User: The target is a peptidylprolyl isomerase: MGVTKETITPGNGTNYPKPGDTVTMHYTGTLENGKKFDSSRDRNEYFVTKIGVGKVIKGWDEGVPQMSLGERAKLTITPDYGYGAAGVGNGLIPGNATLIFDVELIKIN

The starting nanobody, numbered sequentially along its chain, is: QVQLQESGGGLVQPGGSLRLSCAASGTSISSYGFGWYRQAPGKERELVASINILDWIYYAESVEGRFTISRDNVKNTLYLQMNSLKPEDTAMYYCRDFLYLSWGQGTQVTVSS

The two are predicted to dock like this:
């Protein structure tokens, strides 16, 4: 499985995003070695995107719909569900990197 | 540290276009995320458009379809192309880097007939 979700704080267990929904999130992304590459929490502002429609990586599009409203979780994303052999950010995320996201689902729609 | 300098603002009639620039120094613009924000008188500063290190692009609902964020890695400059401008787009516009969390000085956009 290209994405694994480990719940940190349970959500409400009833409201899950569907493909095409707009989600409001916090995230902190790190490499396996613990190096942070990005965080909405550092900016003290939420990240908003449509989910399930290819606006973000596949690991998010498949992992975030498994979260219920209010949940905080760790998503572990294999390279093929991330940026593959190419990486991104001029090598800040290297090729074949596993990505770890500490995510929080704040709002659906 | 990164230094950010916005330019390209001005007075424009409704329906007009402007292209804002944010020249960055002290780092490569392609290595970080950036956002365009705006603040109208009496209102809080709001995120208008962003592109993060993951190349995920966000637009506020109020500008989607009219504004386009982009980078020019050769000139080390972030752009905001603003089309179909409306009076409610009147604001001071700022760019912000997402690594050092620096702000530029701002450039004024005024849309009025």
């Amino acid at each position: 499985m290209g994405v694994t979700k480990e719940t940190i704080t349970p959500g409400n267990g009833t409201n899950y995003p569907k493909p095409g929904d707009t989600v409001t999130m916090h995230y902190t992304g790190t490499l396996e070695n613990g190096k942070k590459f990005d965080s909405s929490r550092d900016r003290n502002e939420y990240f908003v995107t449509k989910i399930g429609v290819g606006k973000v990586i596949k690991g998010w599009d498949e992992g975030v719909p498994q979260m219920s409203l209010g949940e905080r979780a760790k998503l572990t994303i294999t390279p093929d569900y991330g940026y593959g052999a190419a990486g991104v950010g001029n090598g800040l995320i290297p090729g074949n990197a596993t990505l770890i996201f500490d995510v929080e689902l704040i709002k659906i729609n | 540290q990164v230094q950010l300098q916005e330019s390209g603002g001005g007075l424009v009639q409704p329906g007009g276009s402007l292209r804002l620039s944010c020249a960055a120094s002290g780092t490569s613009i392609s290595s970080y995320g950036f956002g365009w924000y705006r603040q109208a008188p009496g209102k809080e500063r709001e995120l208008v458009a962003s592109i993060n290190i993951l190349d995920w692009i966000y637009y506020a609902e109020s500008v989607e379809g009219r504004f386009t964020i982009s980078r020019d890695n050769v000139k080390n400059t972030l752009y905001l192309q603003m089309n179909s401008l409306k009076p409610e787009d009147t604001a001071m516009y700022y760019c912000r880097d997402f690594l050092y969390l620096s702000w530029g000085q701002g450039t004024q956009v005024t849309v009025s007939s």

Advisor: Every structure here, and every gain, loss or lack of change, is a computational estimate rather than a measurement.

User: What does L54I do to the starting design?

Advisor: It is predicted to diminish binding sharply. L54, in the binder's CDR2, lies against the target's aromatic F37, Y83 and F101, and its backbone hydrogen-bonds to Y83. With isoleucine, no reliable binding arrangement emerges. Isoleucine branches closer to the backbone than leucine, which may fit poorly with the loop as it stands.

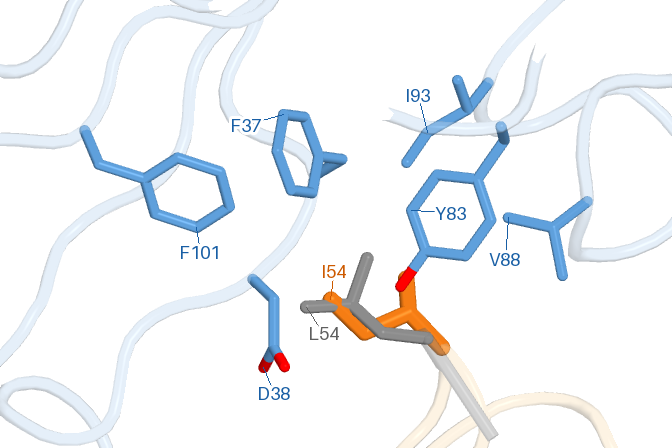
L54I is shown near target F37, Y83 and F101, with the old side chain gray, the new one orange and target residues blue. The close-ups each come from a single predicted structure, whose polar contacts are dashed; the text goes by what most predictions agree on, which may be fewer bonds.

User: How about L54I+F98Y+L101I?

Advisor: This design is far less likely to bind, by the model. In the incumbent, still the starting design, CDR3 residues F98 and L101 both rest on the target's helical R43. The variant cannot be placed with confidence, and since L54I alone has that effect, it says little about the CDR3 substitutions.

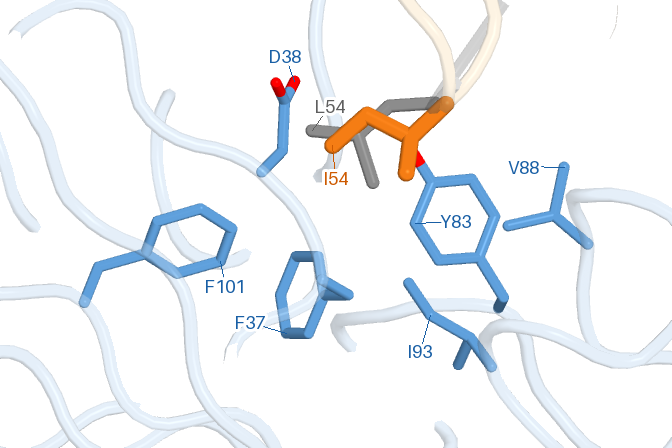
L54I is shown among target F37, Y83, V88 and F101.

User: And F98M by itself?

Advisor: The modelled interface deteriorates severely, leaving no dependable pose. The binder's F98 offers target R43 a flat ring, a good partner for arginine. Methionine is hydrophobic but flexible and lacks that face, so greasiness alone is probably insufficient here.

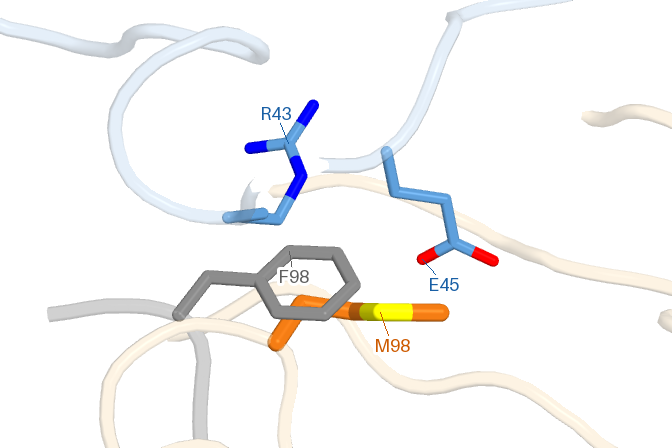
F98M is shown beside target R43 and E45.

User: What happens with I53L+I57T+F98Y?

Advisor: It is a much poorer predicted binder. In the incumbent's CDR2, I53 touches target F37, D38, G89 and L92, while the binder's I57 has no consistent partner. These two change along with the ring against R43, and with no trustworthy complex to inspect, the loss cannot be assigned to any one substitution.

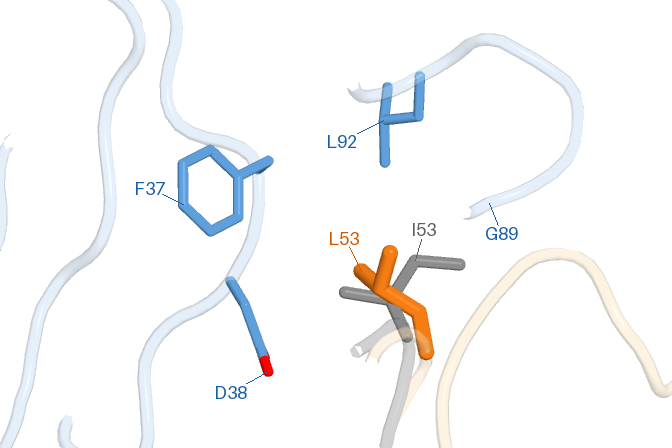
I53L is shown with target F37, D38, G89 and L92.

User: What about S30Y+Y58T+L101A?

Advisor: That is expected to reduce affinity. In CDR1, Y30 leans on target N90, which serine only grazes. In CDR2, T58 keeps the tyrosine's contact with V48, adds F47 and hydrogen-bonds to the V48 backbone. However, the binder's A101 no longer holds R43, and its I53 loses G89. The new contacts apparently do not offset the costs, though no substitution is isolated.

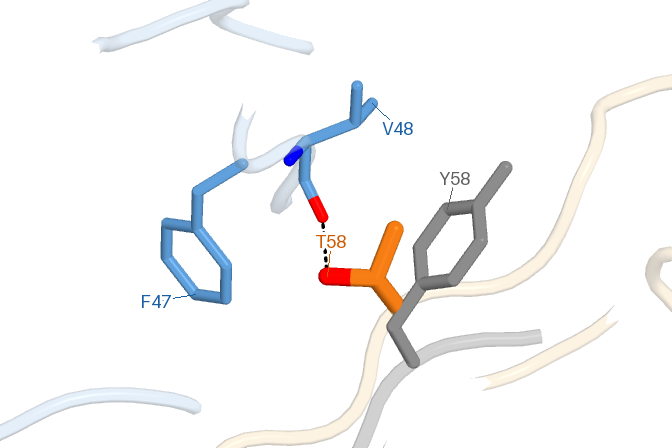
Y58T is shown next to target F47 and V48.

User: How does S31T fare?

Advisor: The modelled interface improves, and this design becomes the incumbent. S31, in CDR1, only brushes the target loop at G89, N90 and L92, whereas T31 hydrogen-bonds to N90. The binder's Y32 also gains contact with L92, although its I53 loses G89. Threonine keeps the hydroxyl and adds a methyl group that may help orient it.

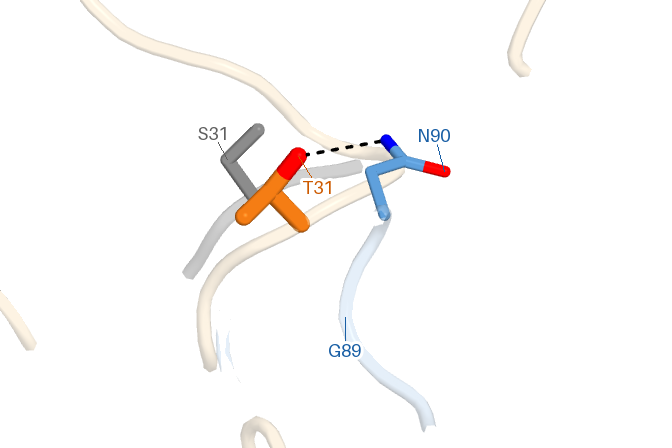
S31T is shown near target G89 and N90.

User: With T31 in place, what does F98E do?

Advisor: It is predicted to diminish binding greatly, and no convincing pose remains. Glutamate might seem a natural partner for target R43, but it removes the ring resting there and brings negative charge near target E45. As with methionine, the missing aromatic face is a plausible cause.

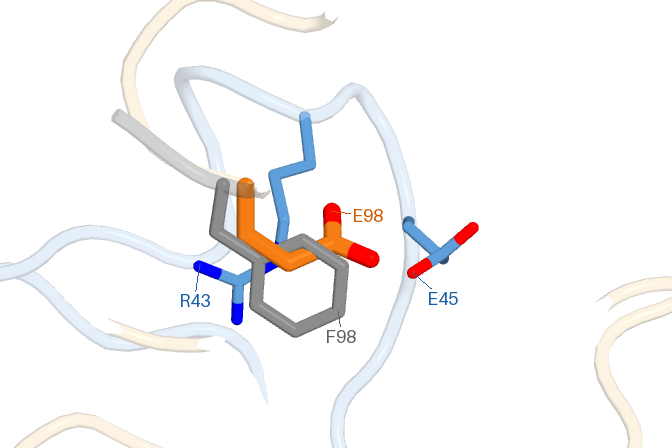
F98E is shown near target R43 and E45, with the variant laid onto the earlier design's pose.

User: And L54Y+R96Y+F98E?

Advisor: By the model, this design is much less likely to bind. It puts a bulkier side chain against target F37, Y83 and F101, and replaces CDR3's R96, which lightly touches R43 and E45. No reliable complex forms, but F98E does that alone, so neither tyrosine can be judged.

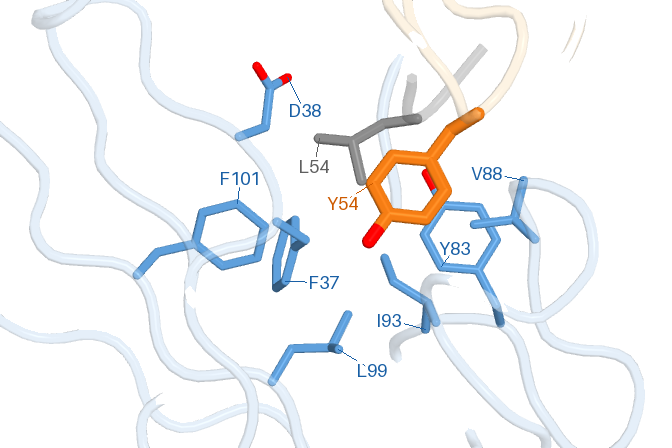
L54Y is shown among target F37, Y83 and F101, with the variant laid onto the earlier design's pose.

User: What does L54I do in the T31 background?

Advisor: It is again expected to reduce affinity steeply. The leucine's contacts with target F37, Y83 and F101 give way to an uncertain pose, so the hydrogen bond from CDR1 does not seem to compensate. The incumbent still carries only S31T.

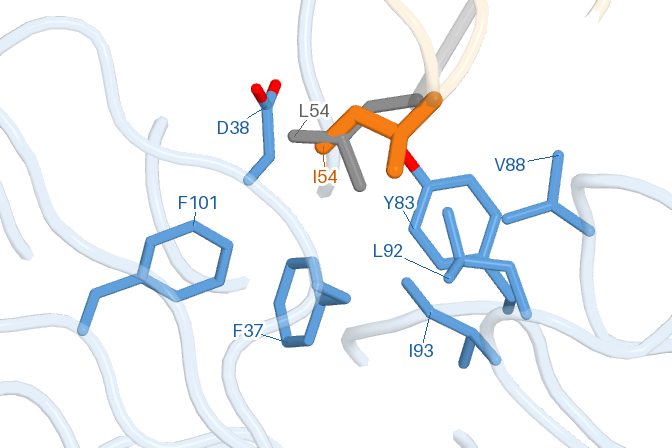
L54I is shown with target F37, Y83, L92 and F101.

User: What comes of I53M+L54I+F98Y?

Advisor: This is a better predicted binder, and all three substitutions join T31 in the new incumbent. M53 gives up target F37, keeps D38 and L92, and adds a backbone hydrogen bond to D38. I54 retains the leucine's contacts and also reaches V88 and I93, while Y98 stays on R43. Elsewhere in the binder, N52 gains a hydrogen bond to D38 and D55 meets V88, though Y32 loses L92. Unbranched methionine may give the loop room to accommodate I54, but this design alone cannot apportion credit.

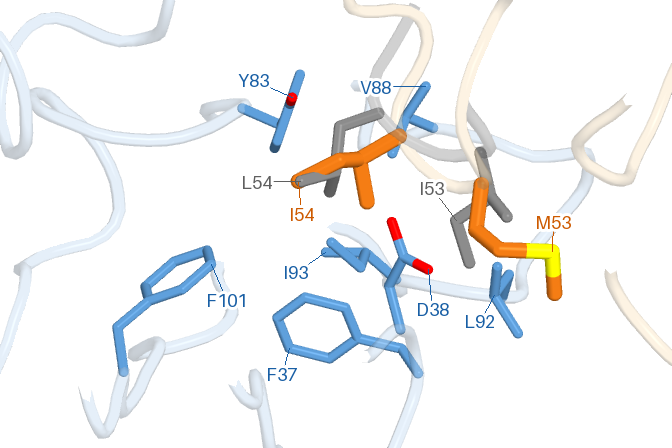
L54I and I53M are shown with target F37, D38, Y83, V88, L92 and I93.

User: What if M53I restores the original residue there?

Advisor: The modelled interface deteriorates badly. Methionine's backbone hydrogen bond to target D38 and its contact with L92 disappear, and isoleucine merely skims F37, D38 and V88. The binder's S30 and T31 lose their hydrogen bonds to N90, and D55 leaves V88. Every design with isoleucine at both 53 and 54 fares poorly, suggesting that these adjacent branched side chains are incompatible here.

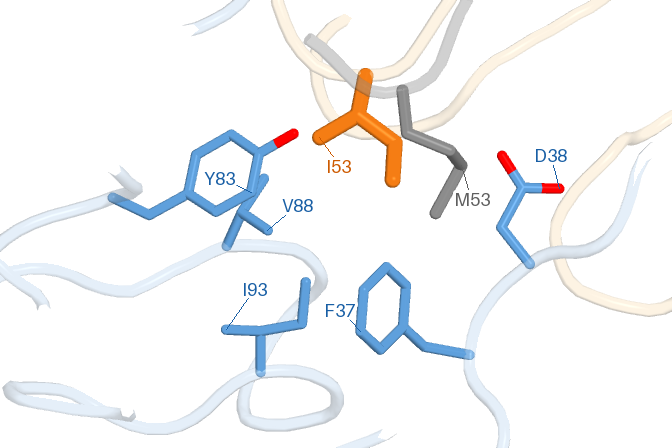
M53I is shown near target F37, D38 and V88, with the old binder laid onto the new pose.

User: What is the effect of R96N?

Advisor: It is predicted to diminish binding drastically. In the current incumbent, the binder's R96 forms a salt bridge with target E45. Asparagine is shorter and uncharged, so it cannot reproduce that pairing, which may explain why no credible pose survives.

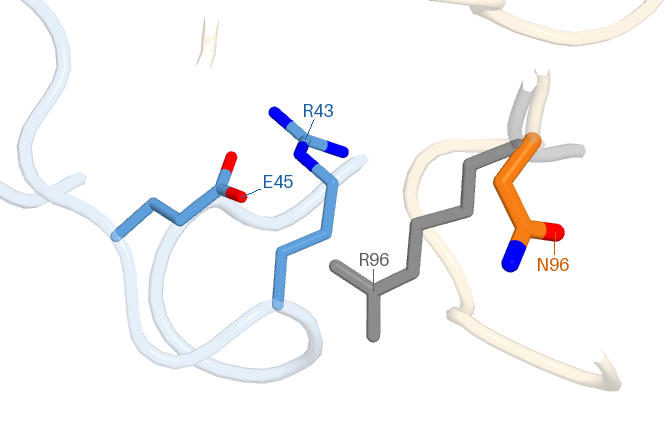
R96N is shown near target R43 and E45, with the variant laid onto the earlier design's pose.

User: How about T31S+W56F+L101G?

Advisor: The result is a far poorer predicted binder, with no settled pose. The incumbent's T31 bonds to target N90, and its L101 grazes D42 and R43. Its W56, in CDR2, nestles among target F47, V56, I57, W60 and F101 and hydrogen-bonds to Y83. All three side chains shrink together, so their effects cannot be separated.

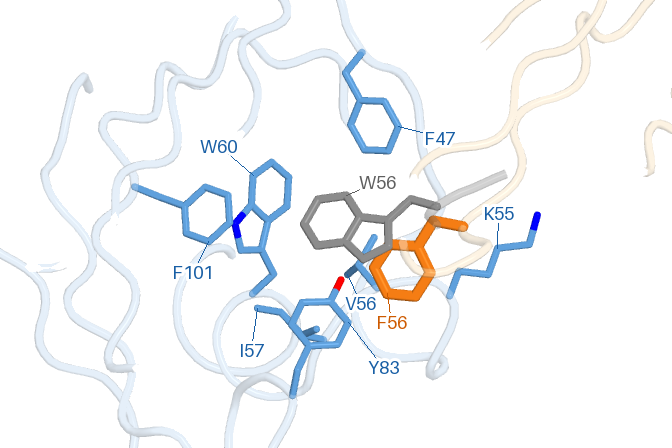
W56F is shown among target F47, W60, Y83 and F101, with the variant laid onto the earlier design's pose.

User: And M53H?

Advisor: The model makes it far less likely to bind and cannot position it confidently. The binder's M53 lies against target D38 and L92. Histidine's rigid, polar ring may be unable to follow methionine's path, disturbing the backbone hydrogen bond to D38 as well.

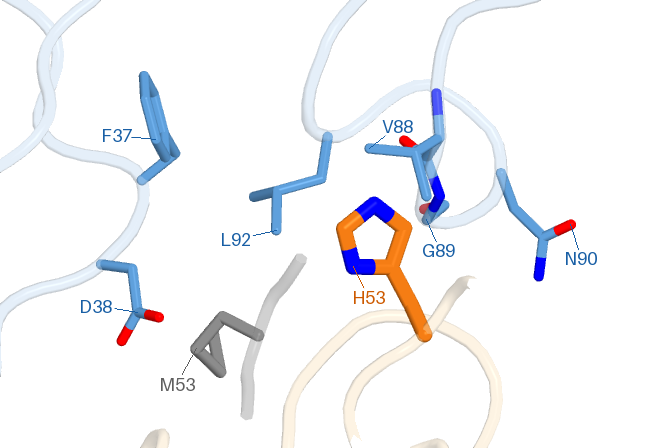
M53H is shown near target F37, D38 and L92, with the variant laid onto the earlier design's pose.

User: What does I54L do alongside M53?

Advisor: Predicted binding is essentially unchanged, and the incumbent keeps I54. Leucine holds target F37, Y83 and F101 and the backbone hydrogen bond, but not V88 or I93. The binder's M53 picks up F37 while N52 loses its bond to D38. Either isomer therefore serves beside methionine, implying that the earlier gain comes from I53M, F98Y or both.

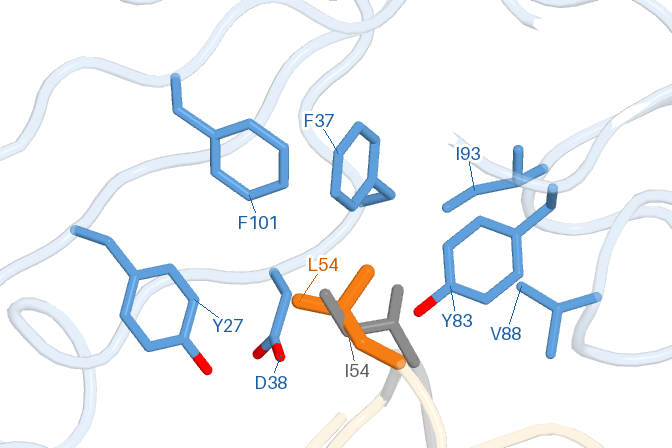
I54L is shown with target F37, Y83, V88, I93 and F101.

User: How does L101Y turn out?

Advisor: It is expected to reduce affinity substantially. The binder's L101 scarcely reaches target D42 and R43, whereas tyrosine presses against both. The contacts do not explain the loss, a reminder that touching more of the target need not help.

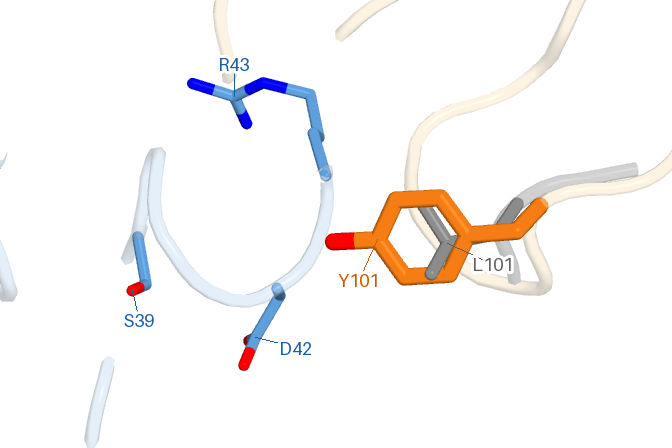
L101Y is shown beside target S39, D42 and R43.

User: What about W56F alone?

Advisor: The modelled interface deteriorates markedly. Phenylalanine still meets target F47, V56, I57 and W60, but loses F101 and, lacking tryptophan's ring NH, the hydrogen bond to Y83. The binder's I54 also loses side-chain contact with Y83 and V88, and N52 its bond to D38. Tryptophan appears both to fill this hydrophobic pocket and to seat the surrounding loop.

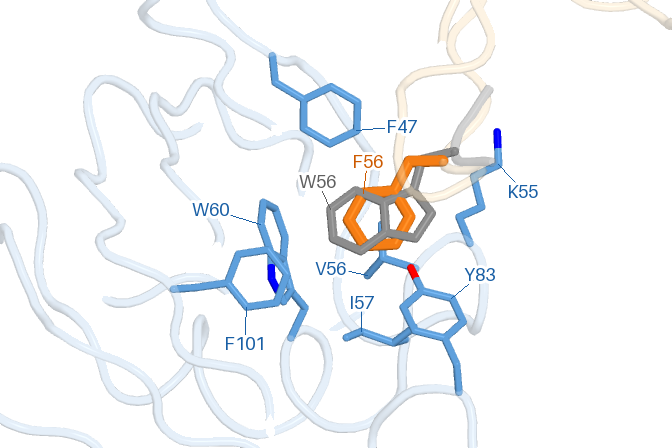
W56F is shown among target F47, V56, I57, W60, Y83 and F101.

User: And D55N?

Advisor: It is about as likely to bind as the incumbent, by the model, and is not carried forward. Aspartate and asparagine at this CDR2 position both rest against target V88. Their shapes are similar, so the charge seems to matter little.

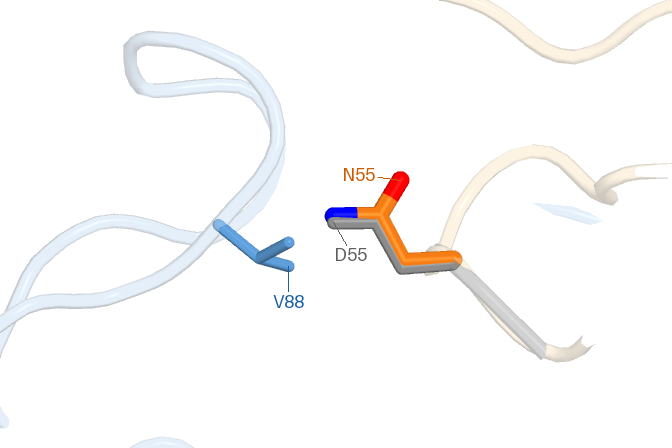
D55N is shown next to target V88.

User: Which design is best overall, and what does this target want from a binder?

Advisor: The best carries S31T+I53M+L54I+F98Y. It is a far better predicted binder than the start, with a confidently modelled interface, and its sequence is: QVQLQESGGGLVQPGGSLRLSCAASGTSISTYGFGWYRQAPGKERELVASINMIDWIYYAESVEGRFTISRDNVKNTLYLQMNSLKPEDTAMYYCRDYLYLSWGQGTQVTVSS

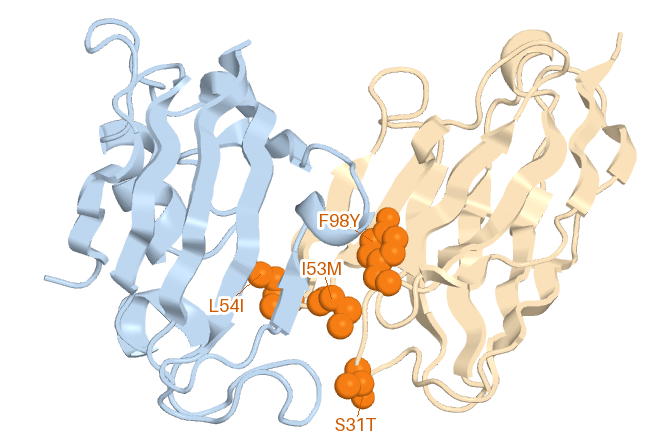
The whole final complex is shown with the target pale blue, the binder pale orange and side chains that differ from the start as orange spheres.

The predictions favor an interface centred on the binder's CDR2. Position 56 wants tryptophan, large enough to fill the aromatic pocket and able to hydrogen-bond to target Y83. Position 53 does best with flexible methionine against D38 and L92, and beside it, position 54 accepts leucine or isoleucine against F37, Y83 and F101. Position 55 takes aspartate or asparagine.

Around that core, they favor threonine at binder position 31 for target N90, arginine at 96 for E45, and an aromatic ring at 98 against R43. Further modelled contacts, not tested individually, link the binder's S30 to N90, framework Y37 to E45, N52 to Y27 and D38, and Y58 to V48.

In the binder, the predictions argue against isoleucine at both 53 and 54, histidine at 53, a smaller ring at 56, losing the charge at 96, methionine or glutamate at 98, and tyrosine at 101.